How does a small protein grip a surface where greasy helical side chains lie beside acidic, polar loops? It must cover the hydrocarbon without crowding it, and replace the water it strips from polar groups with hydrogen bonds of its own. The target here is a DUF4145 domain-containing protein from Haloferax, and the binder is a 63-residue minibinder with a three-stranded sheet. However plausible they look, all structures and binding effects below are computed, not measured.

Target sequence: MHNKEALTDLDDEVLFQLPAQLINIQKVQITADHTTFWKYTAERVRDFDFTETPISGDVVEHFETAVSLVLVRSNATTDEHVRKIVQKSDAVASYLVYPVLEGVAKRYCHEYVSEDGAVKEGKTVVTYCGDKEFGDEINQVGYLLHHIENVAGSDALREELYKMRVGVREFYDTDENEEYGVINGFRNSWLHGEDEAKAEYGTILSYTALLLWAMMLEK

Starting binder: MTIRSVLLIENPNSRMVIVVIDDPDDGGKSRLYAYMFLYDPDVTDDELIEKAVKEALKEHRRR

Predicted starting complex, target first:
Amino acid sequence: MHNKEALTDLDDEVLFQLPAQLINIQKVQITADHTTFWKYTAERVRDFDFTETPISGDVVEHFETAVSLVLVRSNATTDEHVRKIVQKSDAVASYLVYPVLEGVAKRYCHEYVSEDGAVKEGKTVVTYCGDKEFGDEINQVGYLLHHIENVAGSDALREELYKMRVGVREFYDTDENEEYGVINGFRNSWLHGEDEAKAEYGTILSYTALLLWAMMLEK
Amino acid sequence: MTIRSVLLIENPNSRMVIVVIDDPDDGGKSRLYAYMFLYDPDVTDDELIEKAVKEALKEHRRR
């Protein structure tokens, strides 16, 4: 190993695989420490031409905002007291990342659902708790992730989503086949004021990054 | 198979090592493996890279 290589030297098909690896890394509670990856991803998404895709400028801006919050935590002032307060604002980050993931997932599934989550006429969304049909509304992002892994996604994306499910199972010590229910539960736990969301926003942001990389590769 | 790339990424409290393996027996696909180490001033970057490469080869062979 003679020289350190930069993320910019890796092909997109390789970088596409990094989000799944980050799930296990997050157990050491240093998601903000991945600043190089998050900065690079946000820059690629900002600069990518999403015309002819379901992704809009608003989604790109929302993702960049979510990443900016993570980066601000990492680069807090030299004042130790202020830095500690900024680092403990993980609750804000946790609330922000869920709507971003939901928006990206709905747009990945644009053939199946409207932006408000309504299942389109003639379409079926396959979830871990049963099929959803016209007249139903998708209000849990884990339902969309299940649908992508089993129906809507490319072979490459399905493989990465499977790796991420294994990571979720291991990191959160959950039962096999309950992983997307755990993802749904993260948002619900915040509505009840539970304290333990810090590691979760990294997981949610990793899923978001995976879907955005997939859309960039698939264009 | 070959090791195409090894990256070491410095973060404030950690080091991440990324290993990319090319394997003709795996459909010519490049596979990415990543490992995180808490920062330890007594451990060199080369030691972390060696550890990550060894683990990546081991993990790759199990698949």

Each mutant is made from, and compared with, the template, meaning the best design so far. Mutations are always in the binder.

How does R4K+E10T change predicted affinity? On the first strand, R4 forms a salt bridge with target D11, and E10 with target K4.

It probably leaves it unchanged. Lysine keeps the bridge to target D11, while T10 makes a backbone hydrogen bond to target N3. The lost bridge to target K4 seems dispensable.

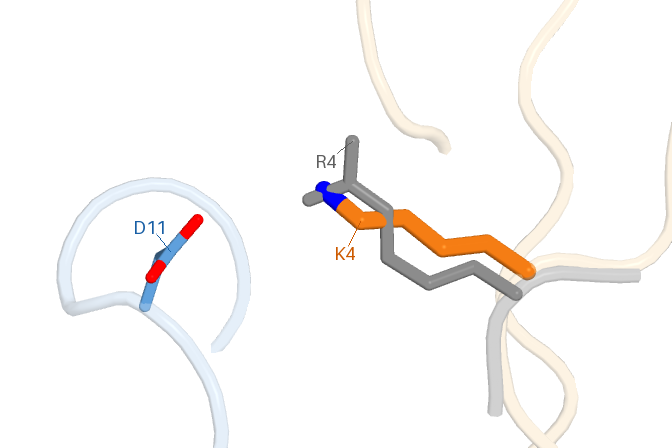
R4K beside target D11, with the old side chain gray, the new one orange and target residues blue. Throughout, dashed lines are the polar contacts of just the one model drawn; the text counts only contacts that most of the models share.

Would L7W+I9V+N13V make the binder stick better? L7 lies against target E5, A6, L7 and L10, I9 meets target L7, and the backbone of loop residue N13 bonds to target D33.

No, predicted binding stays roughly level. The pose shifts, W7 rests on target K4, and both valines lack steady partners. New first-strand contacts with target E5 may offset the losses.

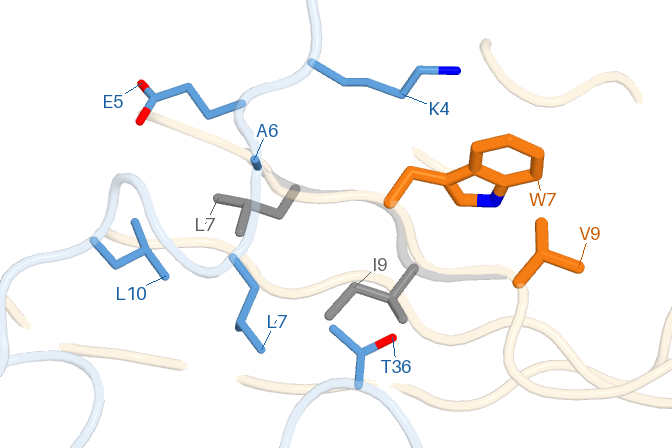
L7W and I9V with target K4, E5, L7 and L10.

Would binding be better or worse after V6T+A34K+L38M? V6 grazes target N3 and E5, and L38 has no steady partner. On the third strand, A34 nestles against target Q21 and bonds to it through the backbone.

Far worse, the prediction says. No reliable pose emerges. A long lysine may not fit where alanine sat, though the other mutations could contribute.

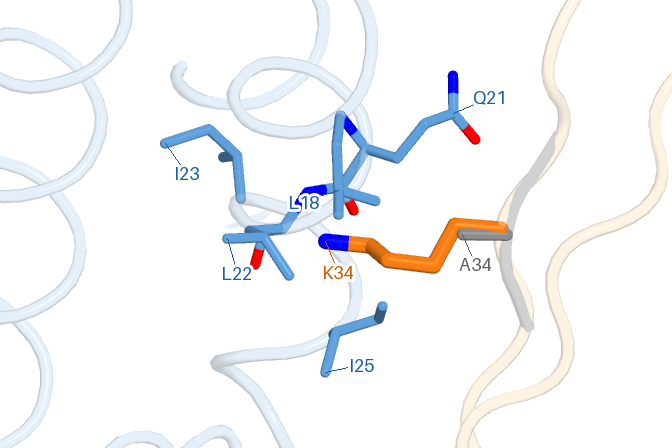
A34K laid onto the template's pose, near target L18, Q21 and I25.

Is S5D+P12F an upgrade or a downgrade? S5 hydrogen-bonds to target E5, and loop residue P12 leans on target D33.

Neither; it is a predicted sideways move. D5 lies against target L10 and F12 only brushes target D33, suggesting that neither original contact is essential.

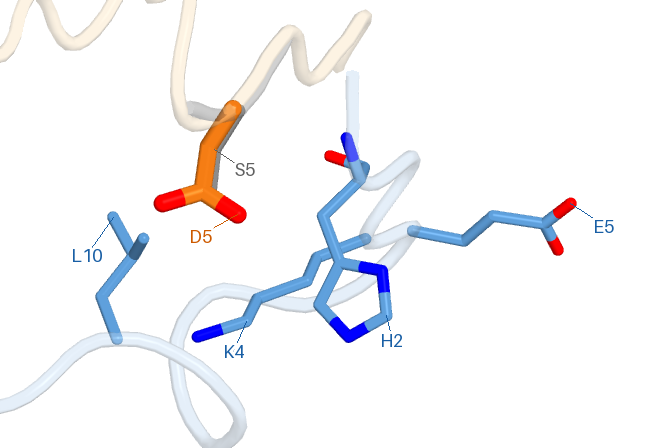
S5D with target E5 and L10.

Is it true or false that E10R+V20I+A34N weakens binding? E10 pairs with target K4, second-strand V20 touches target V14, and A34 sits against target Q21.

True, it is predicted to be much weaker, with no convincing pose. Position 34 has again grown, but an arginine facing target K4, or extra bulk at 20, could also hurt.

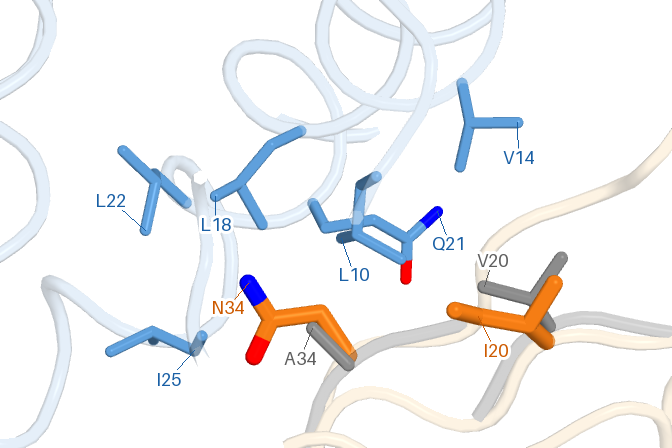
A34N and V20I laid onto the template's pose, near target V14, L18 and Q21.

What verdict describes the effect of I9V+L32I+L38M? I9 touches target L7, and L38 has no steady contact. Third-strand L32 sits among target V14, Q17, L18 and Q21, its backbone bonded to Q17.

Decline, and a large one in the prediction. Yet I32 keeps the same partners, V9 meets target T36, and M38 skims target Q29. The contacts do not explain the drop.

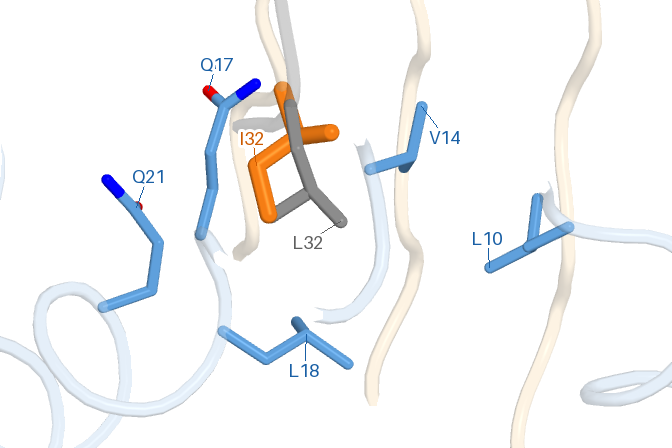
L32I among target V14, Q17, L18 and Q21.

How does L8F+M16A+I18A change affinity? L8 grazes target K4. On the second strand, M16 brushes target L22 and I25, and I18 rests on target L18.

It probably lowers it. The pose shifts, F8 finds target H34, and neither alanine holds a contact. Trimming both side chains may leave the target's greasy helix poorly covered.

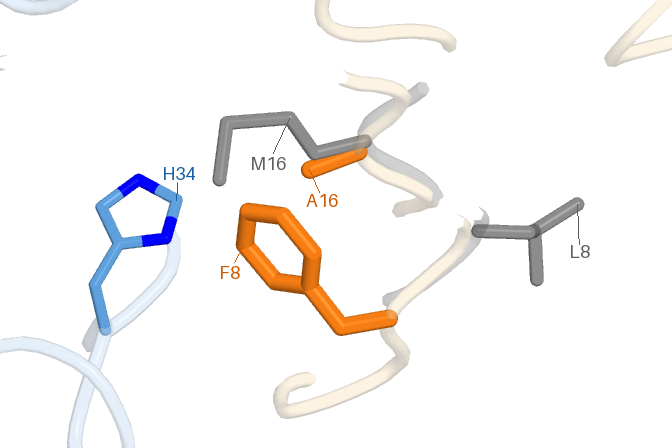
L8F and M16A with target H34, the old binder laid onto the new pose.

Does N11I+P12Y+I18L help the binder hold on? N11, on the first strand, hydrogen-bonds to the backbone of target D33, P12 touches that residue, and I18 meets target L18.

No, predicted binding is worse. I11 still touches target D33, but its side chain cannot hydrogen-bond, and binder N13 and S14 lose their bonds there too. Y12 and L18 make only glancing contacts. This target loop seems to prefer polar partners.

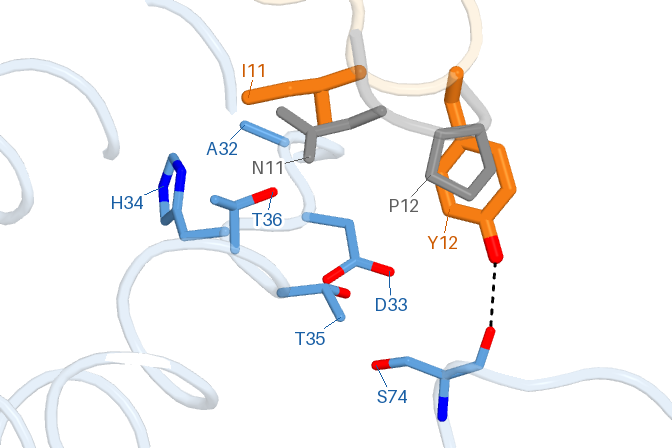
N11I and P12Y beside target D33, H34 and T35.

Should binding be better or worse after S5Q+M36Q? S5 bonds to target E5, and third-strand M36 lies against target H34.

Better, by prediction, and this mutant becomes the template. Q5 reaches the backbone of target D9, while Q36 keeps the contact with target H34 and adds a hydrogen bond. Binder E10 and N11 also gain bonds to target T36. Glutamine's long arm and amide tip plausibly suit these polar spots, though neither mutation is tried alone.

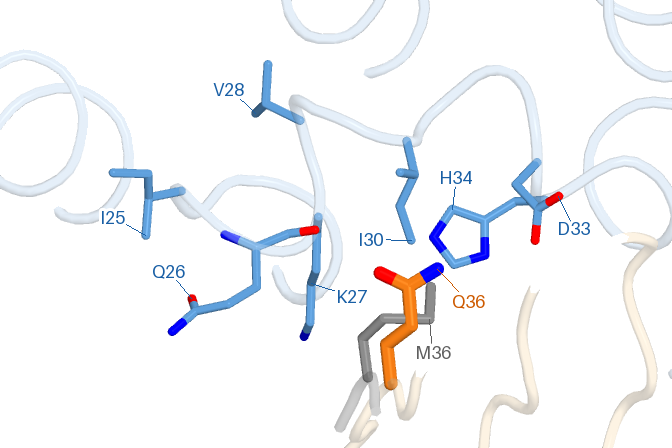
M36Q with target I25, D33 and H34.

Is L7Q+E10Y+P12F a step up or down? L7 now touches target E5 and L10, E10 links to target K4 and T36, and P12 rests on target D33 and T35.

A predicted step down. Q7 meets target A6 and L10, and the F12 backbone bonds to target D33, but Y10 merely grazes target N3. Binder N11 loses its hold on target H34 and the T36 backbone, which may be the real cost.

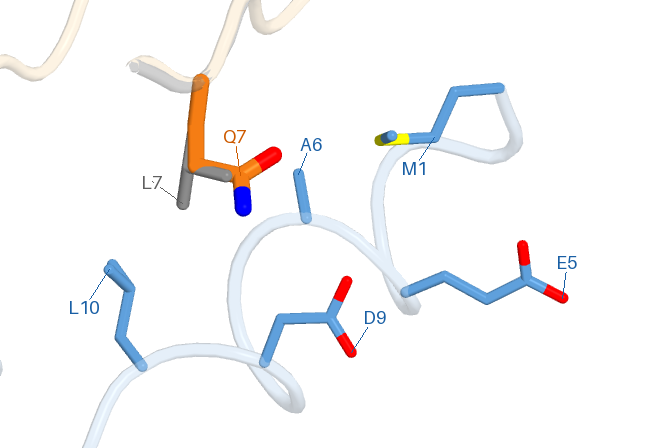
L7Q with target E5, A6 and L10.

True or false: does P12E+L32Y+A34L make a weaker binder? P12 touches target D33 and T35, L32 covers target V14, Q17 and L18, and A34 abuts target Q21.

True, far weaker as modelled, and no dependable pose is found. Larger residues at 32 and 34 may prop the strand off the helix, and E12 could repel target D33.

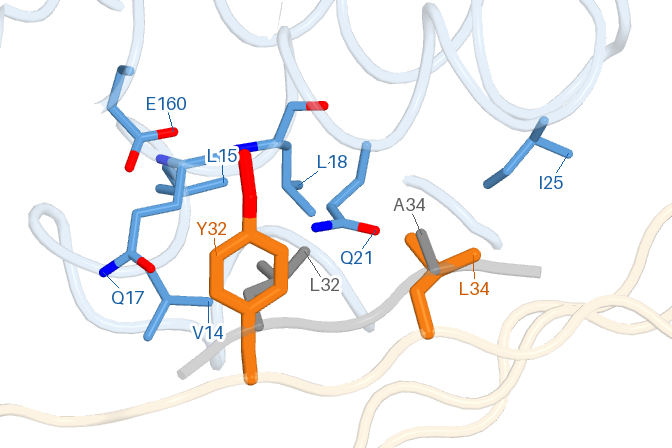
L32Y and A34L near target V14, Q17, L18 and Q21.

What follows from N13Q+A34D+L38M? N13 bonds to target D33 through backbone and side chain, A34 sits against target Q21, and L38 skims target I30.

Decline, predicted to be steep. Q13 keeps the backbone bond but not the side-chain bond, and M38 brushes target V28 and Q29. D34 touches target Q21 without the backbone bond, and a charge in this close fit is likely costly.

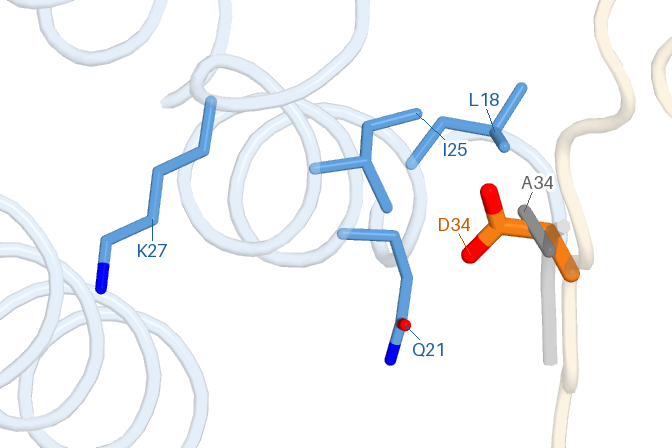
A34D with target L18, Q21 and I25.

What does R4F+K29A+L32F do to affinity? R4 pairs with target D11, loop residue K29 pairs with target E159, and L32 covers target V14, Q17 and L18.

It probably lowers it greatly, leaving no trustworthy pose. Both charge pairs become impossible and a rigid ring replaces leucine, so the cause may be shared.

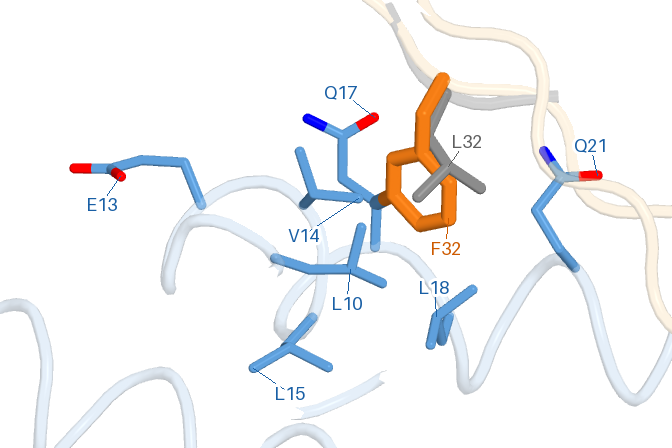
L32F among target V14, Q17, L18 and Q21.

Would N11E+G27K+R31K tighten binding? N11 touches target D33 and H34 and bonds to T35 and T36. Loop residue G27 has no steady partner, and third-strand R31 pairs with target E159 but sits near the positive target K163.

Yes, predicted binding improves, and this is the new template. E11 keeps those contacts and adds a bond to the side chain of target T35. K31 retains the salt bridge without the close approach to target K163, and K27 makes no steady contact. Better hydrogen bonding and less repulsion may both help.

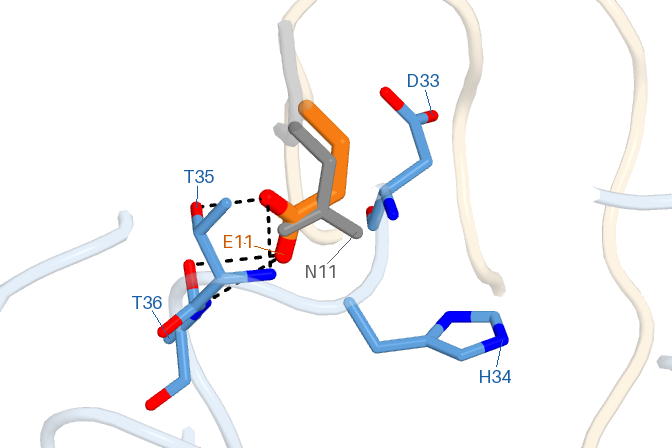
N11E with target D33, H34, T35 and T36.

Is binding better or worse with E10W+E11D+L38V? E10 now only grazes target N3 and T36, E11 engages target D33 through T36, and L38 rests on target Q29.

Worse, the model suggests. W10 meets target N3, and V38 hardly reaches target Q29. D11 keeps its bonds to target T36 but not T35, and binder N13 and S14 lose bonds to target D33. Aspartate has glutamate's charge but perhaps too little reach.

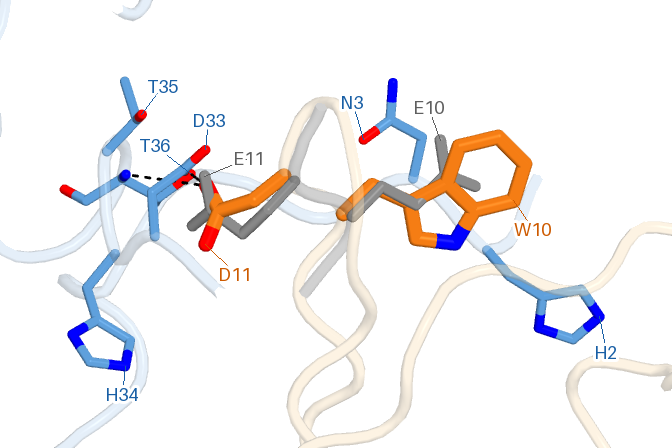
E11D and E10W with target N3, D33, T35 and T36.

Is E11H+P12K an upgrade or a downgrade? E11 bonds to target T35 and T36, while P12 brushes target D33, T35 and S74.

A predicted downgrade. H11 keeps a bond only to target T36, K12 finds no steady partner, and binder N13 lets go of target D33. A ring probably cannot reproduce the carboxylate's bonding pattern.

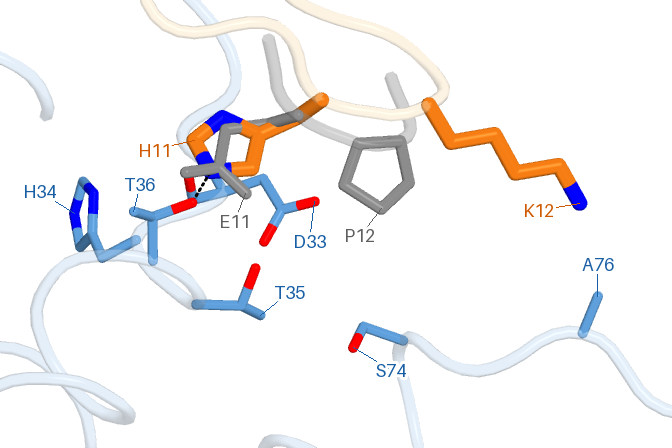
E11H and P12K with target D33, T35, T36 and S74.

Is it true or false that M16W+L32S loosens binding? M16 touches target L18, and L32 sits among target V14, Q17, L18 and Q21.

True, and by a large predicted margin. W16 reaches target L22, H34 and F37, and S32 hydrogen-bonds to target Q17 and Q21. These additions apparently cannot replace leucine's nonpolar cover, although the tryptophan may also interfere.

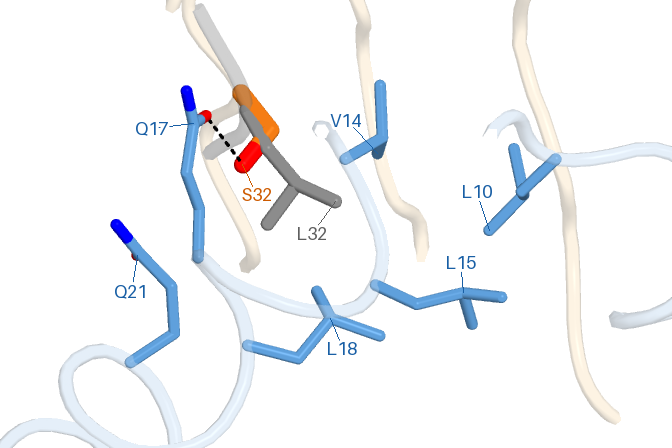
L32S with target V14, Q17, L18 and Q21.

The best design carries S5Q+N11E+G27K+R31K+M36Q. It is predicted to bind far better than the start, with a confidently modelled interface.

Final binder: MTIRQVLLIEEPNSRMVIVVIDDPDDKGKSKLYAYQFLYDPDVTDDELIEKAVKEALKEHRRR

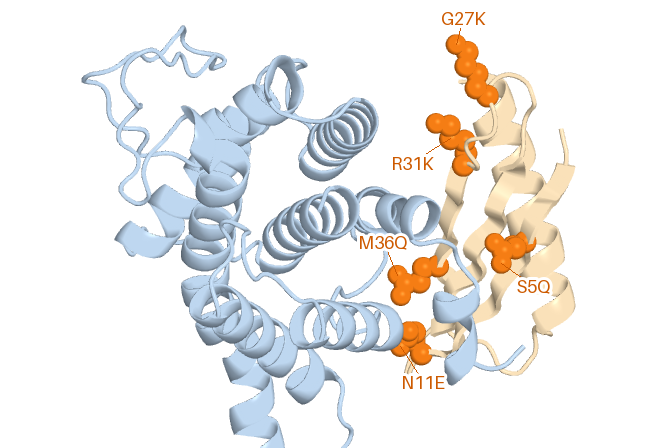
The final complex, with the target pale blue, the binder pale orange and the changed side chains as orange spheres.

So what does this target want? Along its helix from V14 to Q21, the predictions favor leucine at binder position 32 and a small alanine at 34, with backbone bonds to target Q17 and Q21. Every mutant altering either fares far worse, though always alongside other mutations. Binder M16, I18 and V20 supply nonpolar cover nearby.

At the target loop and helix from D33 to T36, they favor hydrogen bonding from binder E11, N13 and S14. Glutamine is favored at 5, reaching the backbone of target D9, and at 36, lying against target I25, Q29 and H34. Positive side chains at 4 and 31 complement target D11 and E159. The predictions argue against enlarging or charging position 34, replacing L32, trimming both 16 and 18, or putting a greasy, ringed or short acidic side chain at 11.